User: The target is cobalamin biosynthesis protein CobW.

Target sequence: MTTWNLNGMKHHLFFCNGGSCTKKGAEEVVEAMRDEIKLQEADVRIHTTRTRCQGRCEDACVITVYPEGVWYKEVTPEIGRRIVREHLVGGSPVEEHISYTYEDELAARPDTKEGQSKTKRKEAQTK

Starting nanobody, numbered sequentially along the chain: QVQLVESGGGMVQPGGSLRLSCAASGFRFRLYYMSWVRRAPGKGPEWVSTISSLSYEPSYAESVEGRFTISRDNAKNTLYLQMNSLKPEDTALYYCAKRIIIGGEVLFAYWGQGTQVTVSS

Here is the predicted structure of the unmutated complex.
């Protein structure tokens, strides 16, 4: 059990460790990304948290990054290391793995799986 | 496609000031570190300044520290460079660059066409 001092944090990384992501290797993604953060000497700037399911199970493994509001899809251990090096340290998001980003609100990238509508009226669902 | 358009260059006397602008389109500007790079006549590219994406943390080459101020407006997709106390050695073509890192190496993968700054008496 640990209470971390969070001063200096620039990025908060959330690992989806829900059932689907675990089956797709979420623990290996956590290990790889935490190792890369250590290699980059970025532990103060980048804080990580394991979550239960984040609700994007078809995109497993899912990683989300705040305050940017970037959602990543199909993250493998190597893609996770690229996210650390290129995005979180280097300031260059890994575009081909982004599922959602913020504008005024969270918006899907063109090739993002639609997912299940939350409305009871089906007009919010599209093909 | 990424487009970066620099403006605001010109001829000034030593000690003068200029403000450069860079209009960005074709990518999510707010998510990327952005840089100014300059190329003096007959010289290779020289990094001038970088600003982070959301925290707006600037960094500067030693040669311009204290004289230049980088800033950005993420709502307008615009990068700025305020240049004060200009010297003849600041004469260069100034480029707005989208910074990337590949394999631990900093690369300036996308550049504008540049805006000329000339400092002469």
């Amino acid at each position: 059990m640990t209470t971390w001092n969070l001063n200096g944090m620039k990025h908060h990384l959330f690992f989806c460790n829900g059932g689907s992501c675990t089956k797709k290797g979420a623990e290996e993604v956590v290990e790889a990304m935490r190792d890369e953060i250590k290699l980059q000497e970025a532990d103060v700037r980048i804080h990580t948290t394991r979550t239960r399911c984040q609700g994007r199970c078809e995109d497993a493994c899912v990683i989300t990054v705040y305050p940017e509001g970037v959602w990543y899809k199909e993250v493998t251990p190597e893609i996770g290391r690229r996210i650390v090096r290129e995005h979180l340290v280097g300031g260059s998001p890994v575009e081909e793995h982004i599922s959602y980003t913020y504008e005024d609100e969270l918006a899907a990238r063109p090739d993002t799986k639609e997912g299940q509508s939350k409305t009871k009226r089906k007009e919010a669902q599209t093909k | 496609q990424v487009q970066l358009v620099e403006s605001g260059g010109g001829m000034v006397q030593p000690g003068g000031s200029l403000r450069l602008s860079c209009a960005a389109s074709g990518f999510r500007f707010r998510l990327y570190y952005m840089s100014w790079v300059r190329r003096a006549p007959g010289k290779g590219p020289e990094w001038v300044s970088t600003i982070s994406s959301l925290s707006y943390e600037p960094s500067y080459a030693e040669s311009v520290e204290g004289r230049f101020t980088i800033s950005r407006d993420n709502a307008k997709n615009t990068l700025y460079l305020q240049m004060n106390s200009l010297k003849p050695e600041d004469t260069a073509l100034y480029y707005c660059a989208k910074r990337i890192i590949i394999g631990g190496e900093v690369l300036f993968a996308y550049w504008g066409q540049g805006t000329q700054v000339t400092v002469s008496s």

All structures and binding outcomes discussed here are computed, not measured.

What does Y33A/E57D/R99V do to the binder?

Model: Computed binding is about level, so the starting design remains the incumbent. In CDR1, Ala33 keeps the backbone hydrogen bond to target Gly91 but loses the tyrosine's packing against Gly90. In CDR2, shortening Glu57 to aspartate moves its salt bridge from target Lys10 to Arg45. Residue 99, in CDR3, only grazes the target as either arginine or valine.

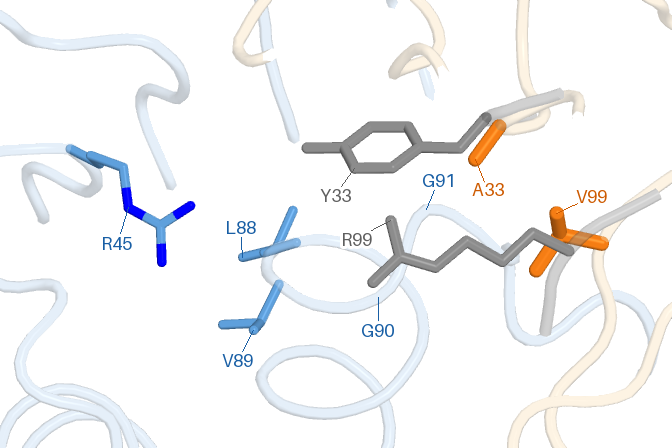
Y33A and R99V near target Arg45, Gly90 and Gly91, with old side chains gray, new ones orange and target residues blue. Only one of the repeated predictions is pictured each time, with dashes for its possible hydrogen bonds; a bond that most other predictions lack is treated as absent in the text.

User: What about L31N/Y32I/Y33S?

Model: Computed binding goes down sharply, and the mutant has no reliable placement on the target. In the incumbent, Leu31 rests against target Glu68, Val70 and Pro93, while Tyr32 lies along target Ser92, Pro93 and Glu95 and hydrogen-bonds to that glutamate. Replacing both, along with the Tyr33 ring, probably removes too much of CDR1's fitted surface.

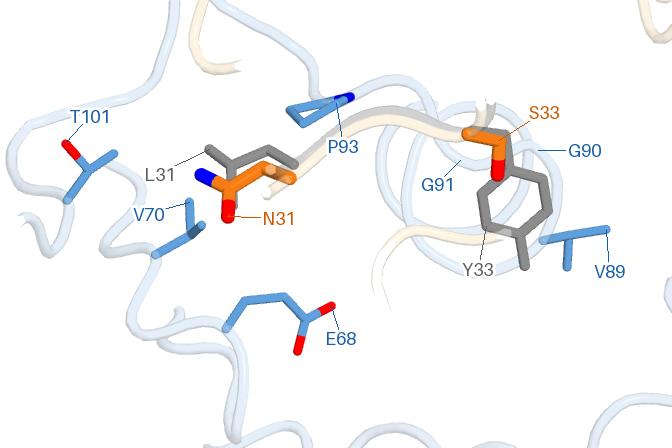
L31N and Y33S, laid onto the incumbent's pose, near target Val70, Gly91 and Pro93.

User: And L31Y/Y33M/I100V?

Model: The modelled interface deteriorates severely, leaving no dependable pose even with Tyr32 retained. The binder's Ile100 only brushes target Ser92 in the incumbent, so suspicion falls on CDR1. Tyrosine may be too bulky for the leucine's place beside target Val70 and Pro93, though that change is not isolated.

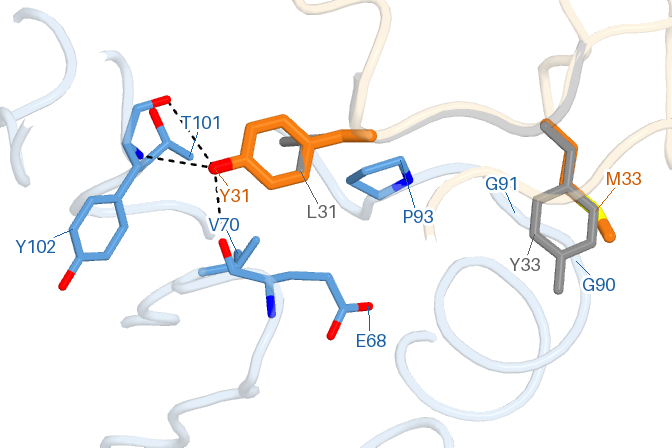
L31Y and Y33M beside target Val70, Gly91 and Pro93.

User: How does R30L/Y33F fare?

Model: Computed binding holds steady, and the incumbent stays. Phe33 reproduces the tyrosine's contacts with target Gly90 and Gly91, so the hydroxyl seems dispensable here. Leu30 loses the arginine's hydrogen bonds to the backbone of target Glu68 and Tyr102, with no evident net cost.

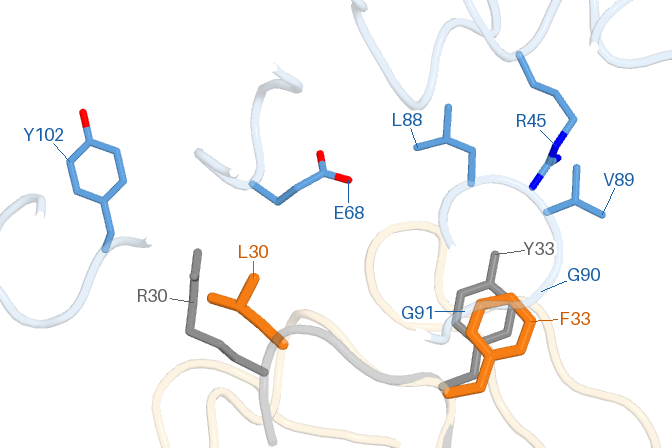
R30L and Y33F with target Glu68, Gly90, Gly91 and Tyr102.

User: What happens with L31V/Y32N/Y33F?

Model: Computed binding goes far down, and no trustworthy pose emerges. Since the previous mutant tolerates Phe33, the likelier causes are at binder positions 31 and 32. Valine has less reach than leucine toward target Val70, and asparagine cannot supply a broad ring face against target Pro93.

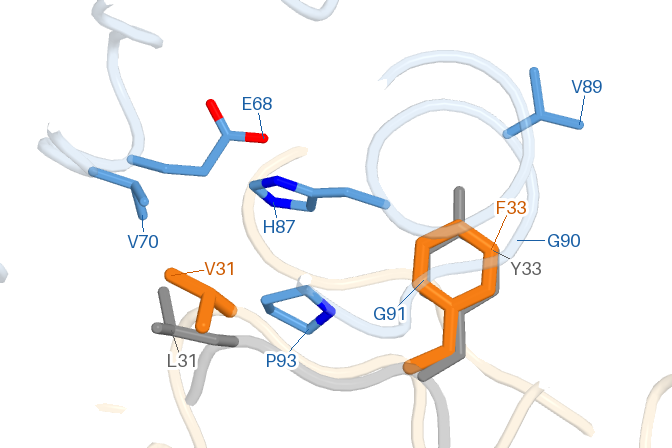
L31V and Y33F near target Val70, Gly90, Gly91 and Pro93.

User: What does R28L/I101V do?

Model: The modelled interface improves, and this mutant becomes the incumbent. In CDR1, Arg28 has a hydrogen bond to target Thr101 and a salt bridge to Glu103, but sits near the target's positive Arg109. Leu28 gives up those bonds and packs against Arg109, plausibly relieving repulsion. In CDR3, Val101 touches target Glu86 as well as the isoleucine's partner, Gly90, and binder Arg99 gains a hydrogen bond to that glycine's backbone. Either change could account for the gain.

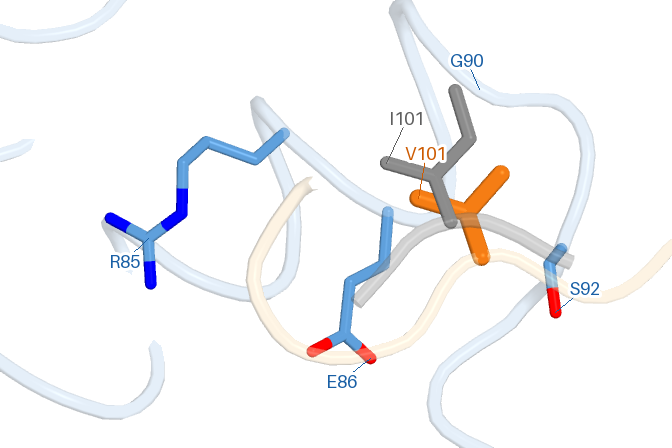
I101V beside target Glu86 and Gly90.

User: How about L28W/L31I/I102V?

Model: Computed binding goes down. Trp28 adds packing against target Thr101 and Glu103 and a hydrogen bond to the latter, Ile31 keeps the leucine's partners, and binder residue 102 still only skims target Glu86. Binder Lys98 gains a salt bridge to target Glu95, while binder Arg30 loses its bond to target Tyr102. These contacts do not readily explain the decline.

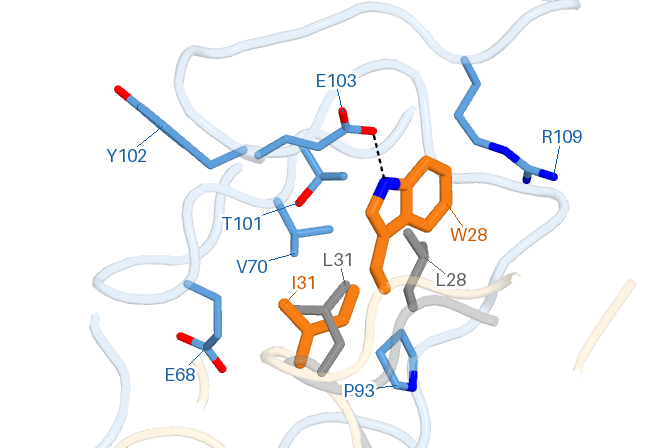
L28W and L31I among target Val70, Pro93, Glu103 and Arg109.

User: What does Y33A/R99V do on this incumbent?

Model: The modelled interface is no better or worse, so neither change is kept. Ala33 again holds target Gly91 through its backbone while releasing Gly90, and Val99 cannot make the arginine's hydrogen bond to that residue. New contacts may compensate: binder Arg30 bonds to target Thr101, and binder Tyr56 leans on target Lys10.

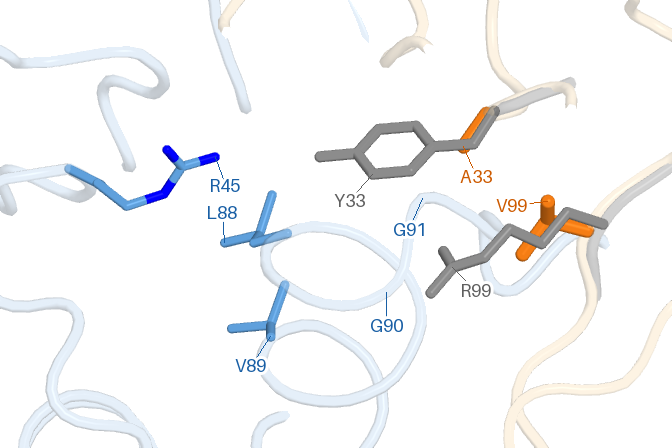
Y33A and R99V facing target Arg45 and Leu88 through Gly91.

User: And L28D/L54G/G103E?

Model: The modelled interface deteriorates. Asp28 loses the packing against target Arg109 and, despite its opposite charge, forms no lasting salt bridge. Gly54, in CDR2, has no side chain to replace the leucine on target Pro67 and Glu68. New hydrogen bonds, from the binder's Glu103 backbone to target Glu86 and from binder Tyr33 to target Val89, apparently cannot offset the lost packing.

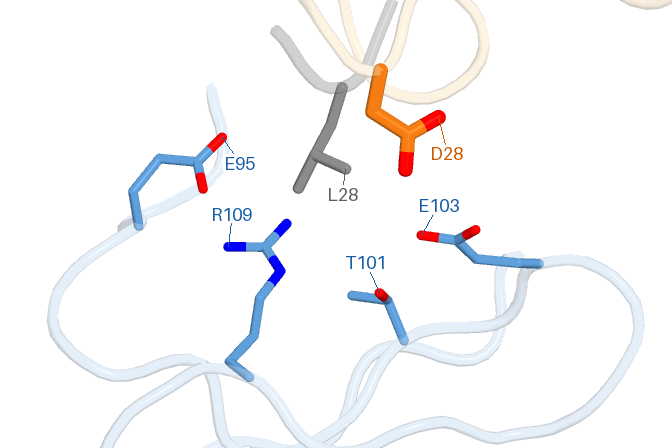
L28D near target Glu95, Thr101, Glu103 and Arg109.

User: What comes of Y32F/I100V/G103I?

Model: Computed binding goes down. Phe32 preserves the ring's packing but lacks the hydroxyl that bonds to target Glu95, which now pairs with binder Lys98. Val100 stays marginal, Ile103 finds no stable partner, and Arg99 trades its bond to target Gly90 for one to Ser92. The missing hydroxyl is a plausible cause, though the CDR3 changes may contribute.

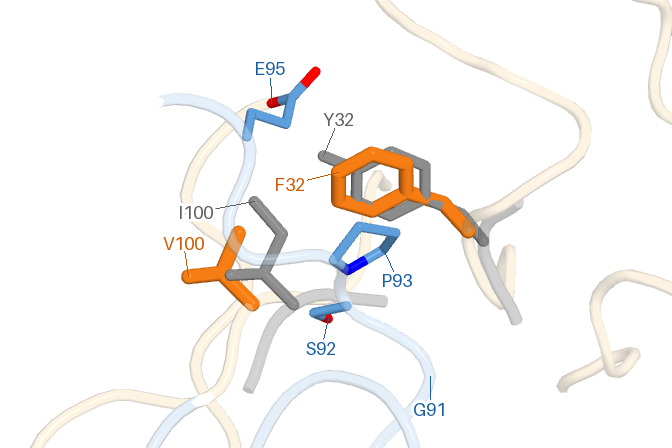
Y32F and I100V beside target Ser92, Pro93 and Glu95.

User: How does Y33G/I100V compare?

Model: Here the modelled interface deteriorates. Gly33 keeps the backbone bond to target Gly91 but loses all the tyrosine's packing, some of which alanine retains. Glycine may also loosen the loop. Val100 remains at the fringe by target Ser92. Binder Glu57 loses its salt bridge to target Lys10, although binder Leu28 and Tyr56 gain packing on target Thr101 and Lys10, respectively.

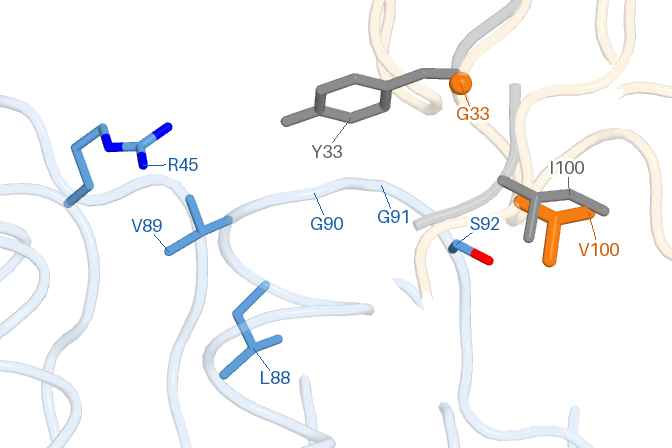
Y33G and I100V near target Gly90, Gly91 and Ser92.

User: What about Y32L/Y33W/V101N?

Model: Computed binding goes down with this mutant. Leu32 still covers target Ser92 and Pro93 but loses both the packing and the hydrogen bond with Glu95. Trp33 and Asn101 keep their predecessors' partners, while Arg99 again shifts its bond from target Gly90 to Ser92. As with Phe32, losing the tyrosine's link to target Glu95 is a reasonable but unisolated explanation.

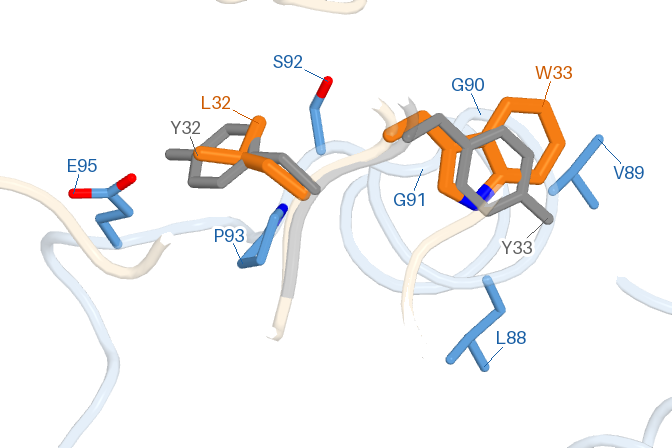
Y32L and Y33W along target Gly90 through Pro93, and Glu95.

User: What is the effect of L28R/R30F?

Model: The modelled interface deteriorates. Arg28 recovers its bonds to target Thr101 and Glu103, but returns a positive charge to the vicinity of Arg109. Phe30 hardly reaches target Glu68 and Tyr102 and cannot hydrogen-bond to their backbone as arginine does. Binder Arg99 also loses its bond to target Gly90. Since Leu30 is tolerated in an earlier mutant, repulsion at position 28 or a poorly fitting ring at 30 seems likelier than a strict need for Arg30.

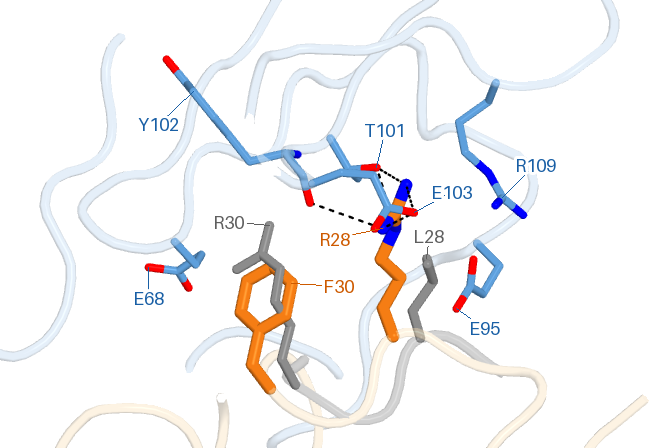
L28R and R30F with target Glu68, Tyr102, Glu103 and Arg109.

User: And L28G/Y33L/S55D?

Model: Computed binding goes down steeply, with no credible docked arrangement. Gly28 removes the side chain that meets target Arg109, Leu33 replaces a flat ring over target Gly90 and Gly91, and Asp55 adds charge where serine only grazes target Lys10. Without a pose, the cause remains unresolved.

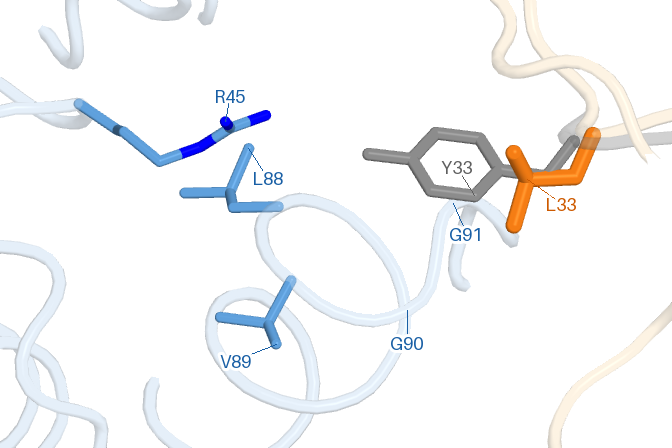
Y33L near target Arg45, Gly90 and Gly91.

User: How does E57D/R99V/E105R turn out?

Model: Computed binding is essentially unchanged, and the incumbent stands. Asp57 loses the glutamate's packing and salt bridge with target Lys10 and scarcely reaches Arg45. Val99 drops the bond to target Gly90, and CDR3 residue 105 makes no lasting contact with either charge. Neither lost interaction appears essential.

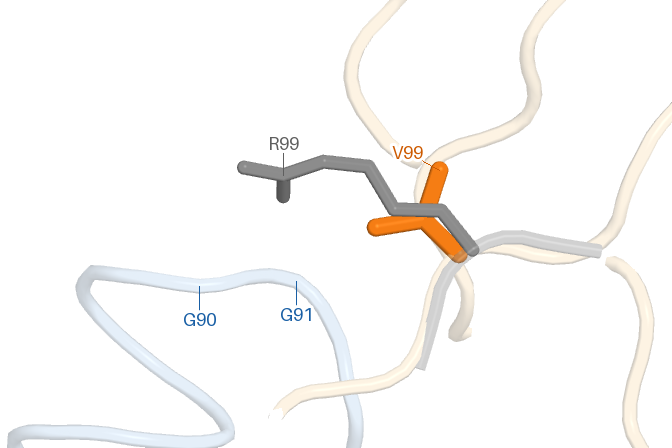
R99V beside target Gly90 and Gly91.

User: What about Y56M/P58K/R99V?

Model: Computed binding goes up, making this the new incumbent. In CDR2, Met56 packs against target Lys10, where the previous incumbent's tyrosine has no stable contact. Flexible methionine may suit the lysine's hydrocarbon stem. Lys58, like the proline, makes no steady contact, and Val99 gives up the bond to target Gly90. Binder Leu31 gains packing on target Thr101, while binder Glu57 loses its salt bridge to target Lys10. Earlier mutants containing R99V are neutral, which points toward the CDR2 changes without separating them.

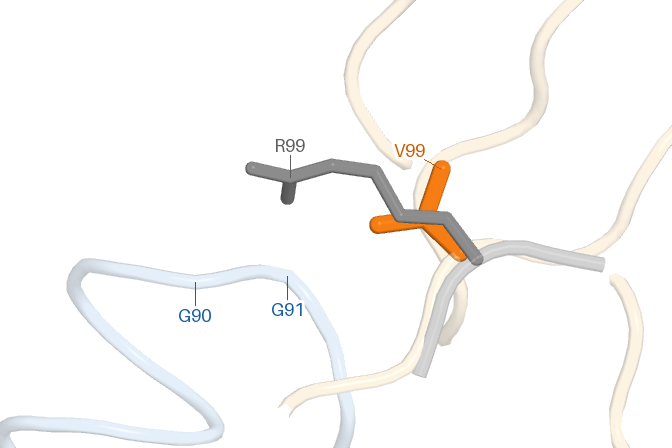
R99V with target Gly90 and Gly91.

User: What does L28P/Y33D/E57D do?

Model: The modelled interface deteriorates. In this incumbent, Leu28 spans target Glu95, Thr101 and Arg109, whereas proline reaches only Glu95. Asp33 keeps its hold on target Gly91 but loses the tyrosine's packing on Gly90 and its hydrogen bond to Arg45. Asp57 retains a salt bridge with target Arg45 but stops packing on Lys10, and binder Leu31 leaves target Glu68. The widespread loss of packing may explain the result.

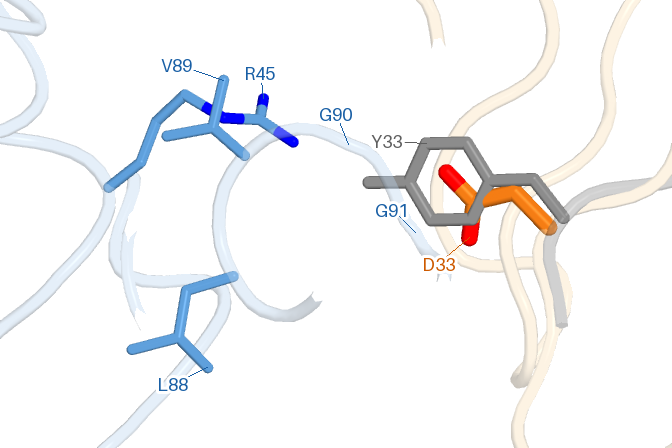
Y33D near target Arg45, Gly90 and Gly91.

User: And Y33A/E57D/F108P?

Model: The modelled interface improves, and the mutant takes over as incumbent. Ala33 gives up target Arg45 and Gly90 but holds Gly91. Asp57 forms salt bridges with both target Lys10 and Arg45, where glutamate bridges only to Arg45. Pro108, like the phenylalanine, has no steady contact, but may reshape CDR3. Binder Met56 and Val99 gain backbone hydrogen bonds to target Lys10 and Ser92, respectively. Binder Val106 replaces Val101 against target Gly90, and binder Leu31 loses target Glu68. Y33A and E57D bring no gain in the first mutant, so the benefit probably depends on Pro108 or the changes retained since.

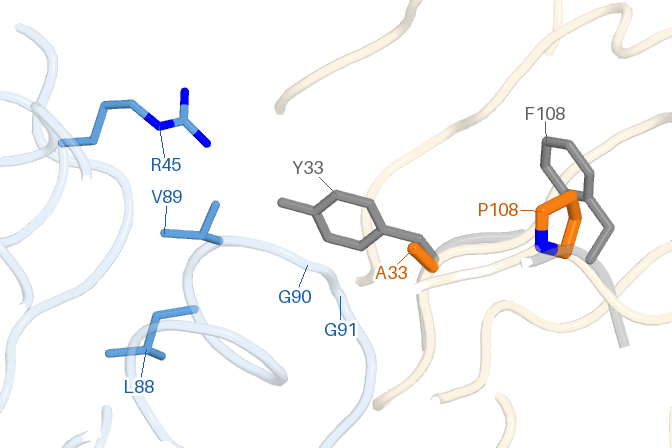
Y33A and F108P with target Arg45 and Leu88 through Gly91.

User: Which design is best overall?

Model: This incumbent, which carries R28L/Y33A/Y56M/E57D/P58K/R99V/I101V/F108P. Its computed binding is far above the starting design's, and its interface is predicted with confidence.

Final sequence: QVQLVESGGGMVQPGGSLRLSCAASGFLFRLYAMSWVRRAPGKGPEWVSTISSLSMDKSYAESVEGRFTISRDNAKNTLYLQMNSLKPEDTALYYCAKVIVIGGEVLPAYWGQGTQVTVSS

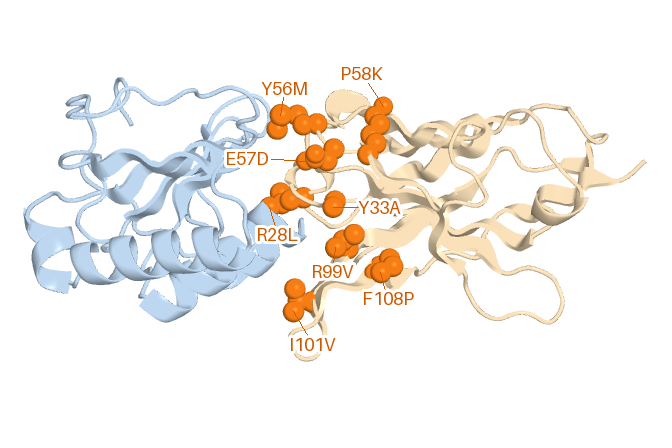
The whole final complex, with the target pale blue, the binder pale orange and side chains that differ from the start as orange spheres.

User: What does this target want from a binder?

Model: The predictions favor a CDR1 built around Leu31, against target Val70 and Pro93, and Tyr32, with its ring on target Ser92 and Pro93 and its hydroxyl bonded to Glu95. Every mutant altering either fares worse, though always alongside other changes. Binder position 33 bonds to target Gly91 through its backbone and accepts alanine, phenylalanine or tyrosine. Leucine is favored at position 28, beside target Arg109, while binder Arg30 makes hydrogen bonds but appears replaceable.

In CDR2, they favor Leu54 on target Pro67 and Glu68, Met56 on target Lys10, and an aspartate at 57 that reaches both target Lys10 and Arg45. In CDR3, compact valines at 99, 101 and 106 suit the target stretch from Glu86 to Ser92, with binder Pro108 perhaps helping indirectly.

Judging from combined changes, the predictions argue against disturbing binder Leu31 or Tyr32, placing a charge at 28, or stripping positions 28, 33 or 54 down to glycine.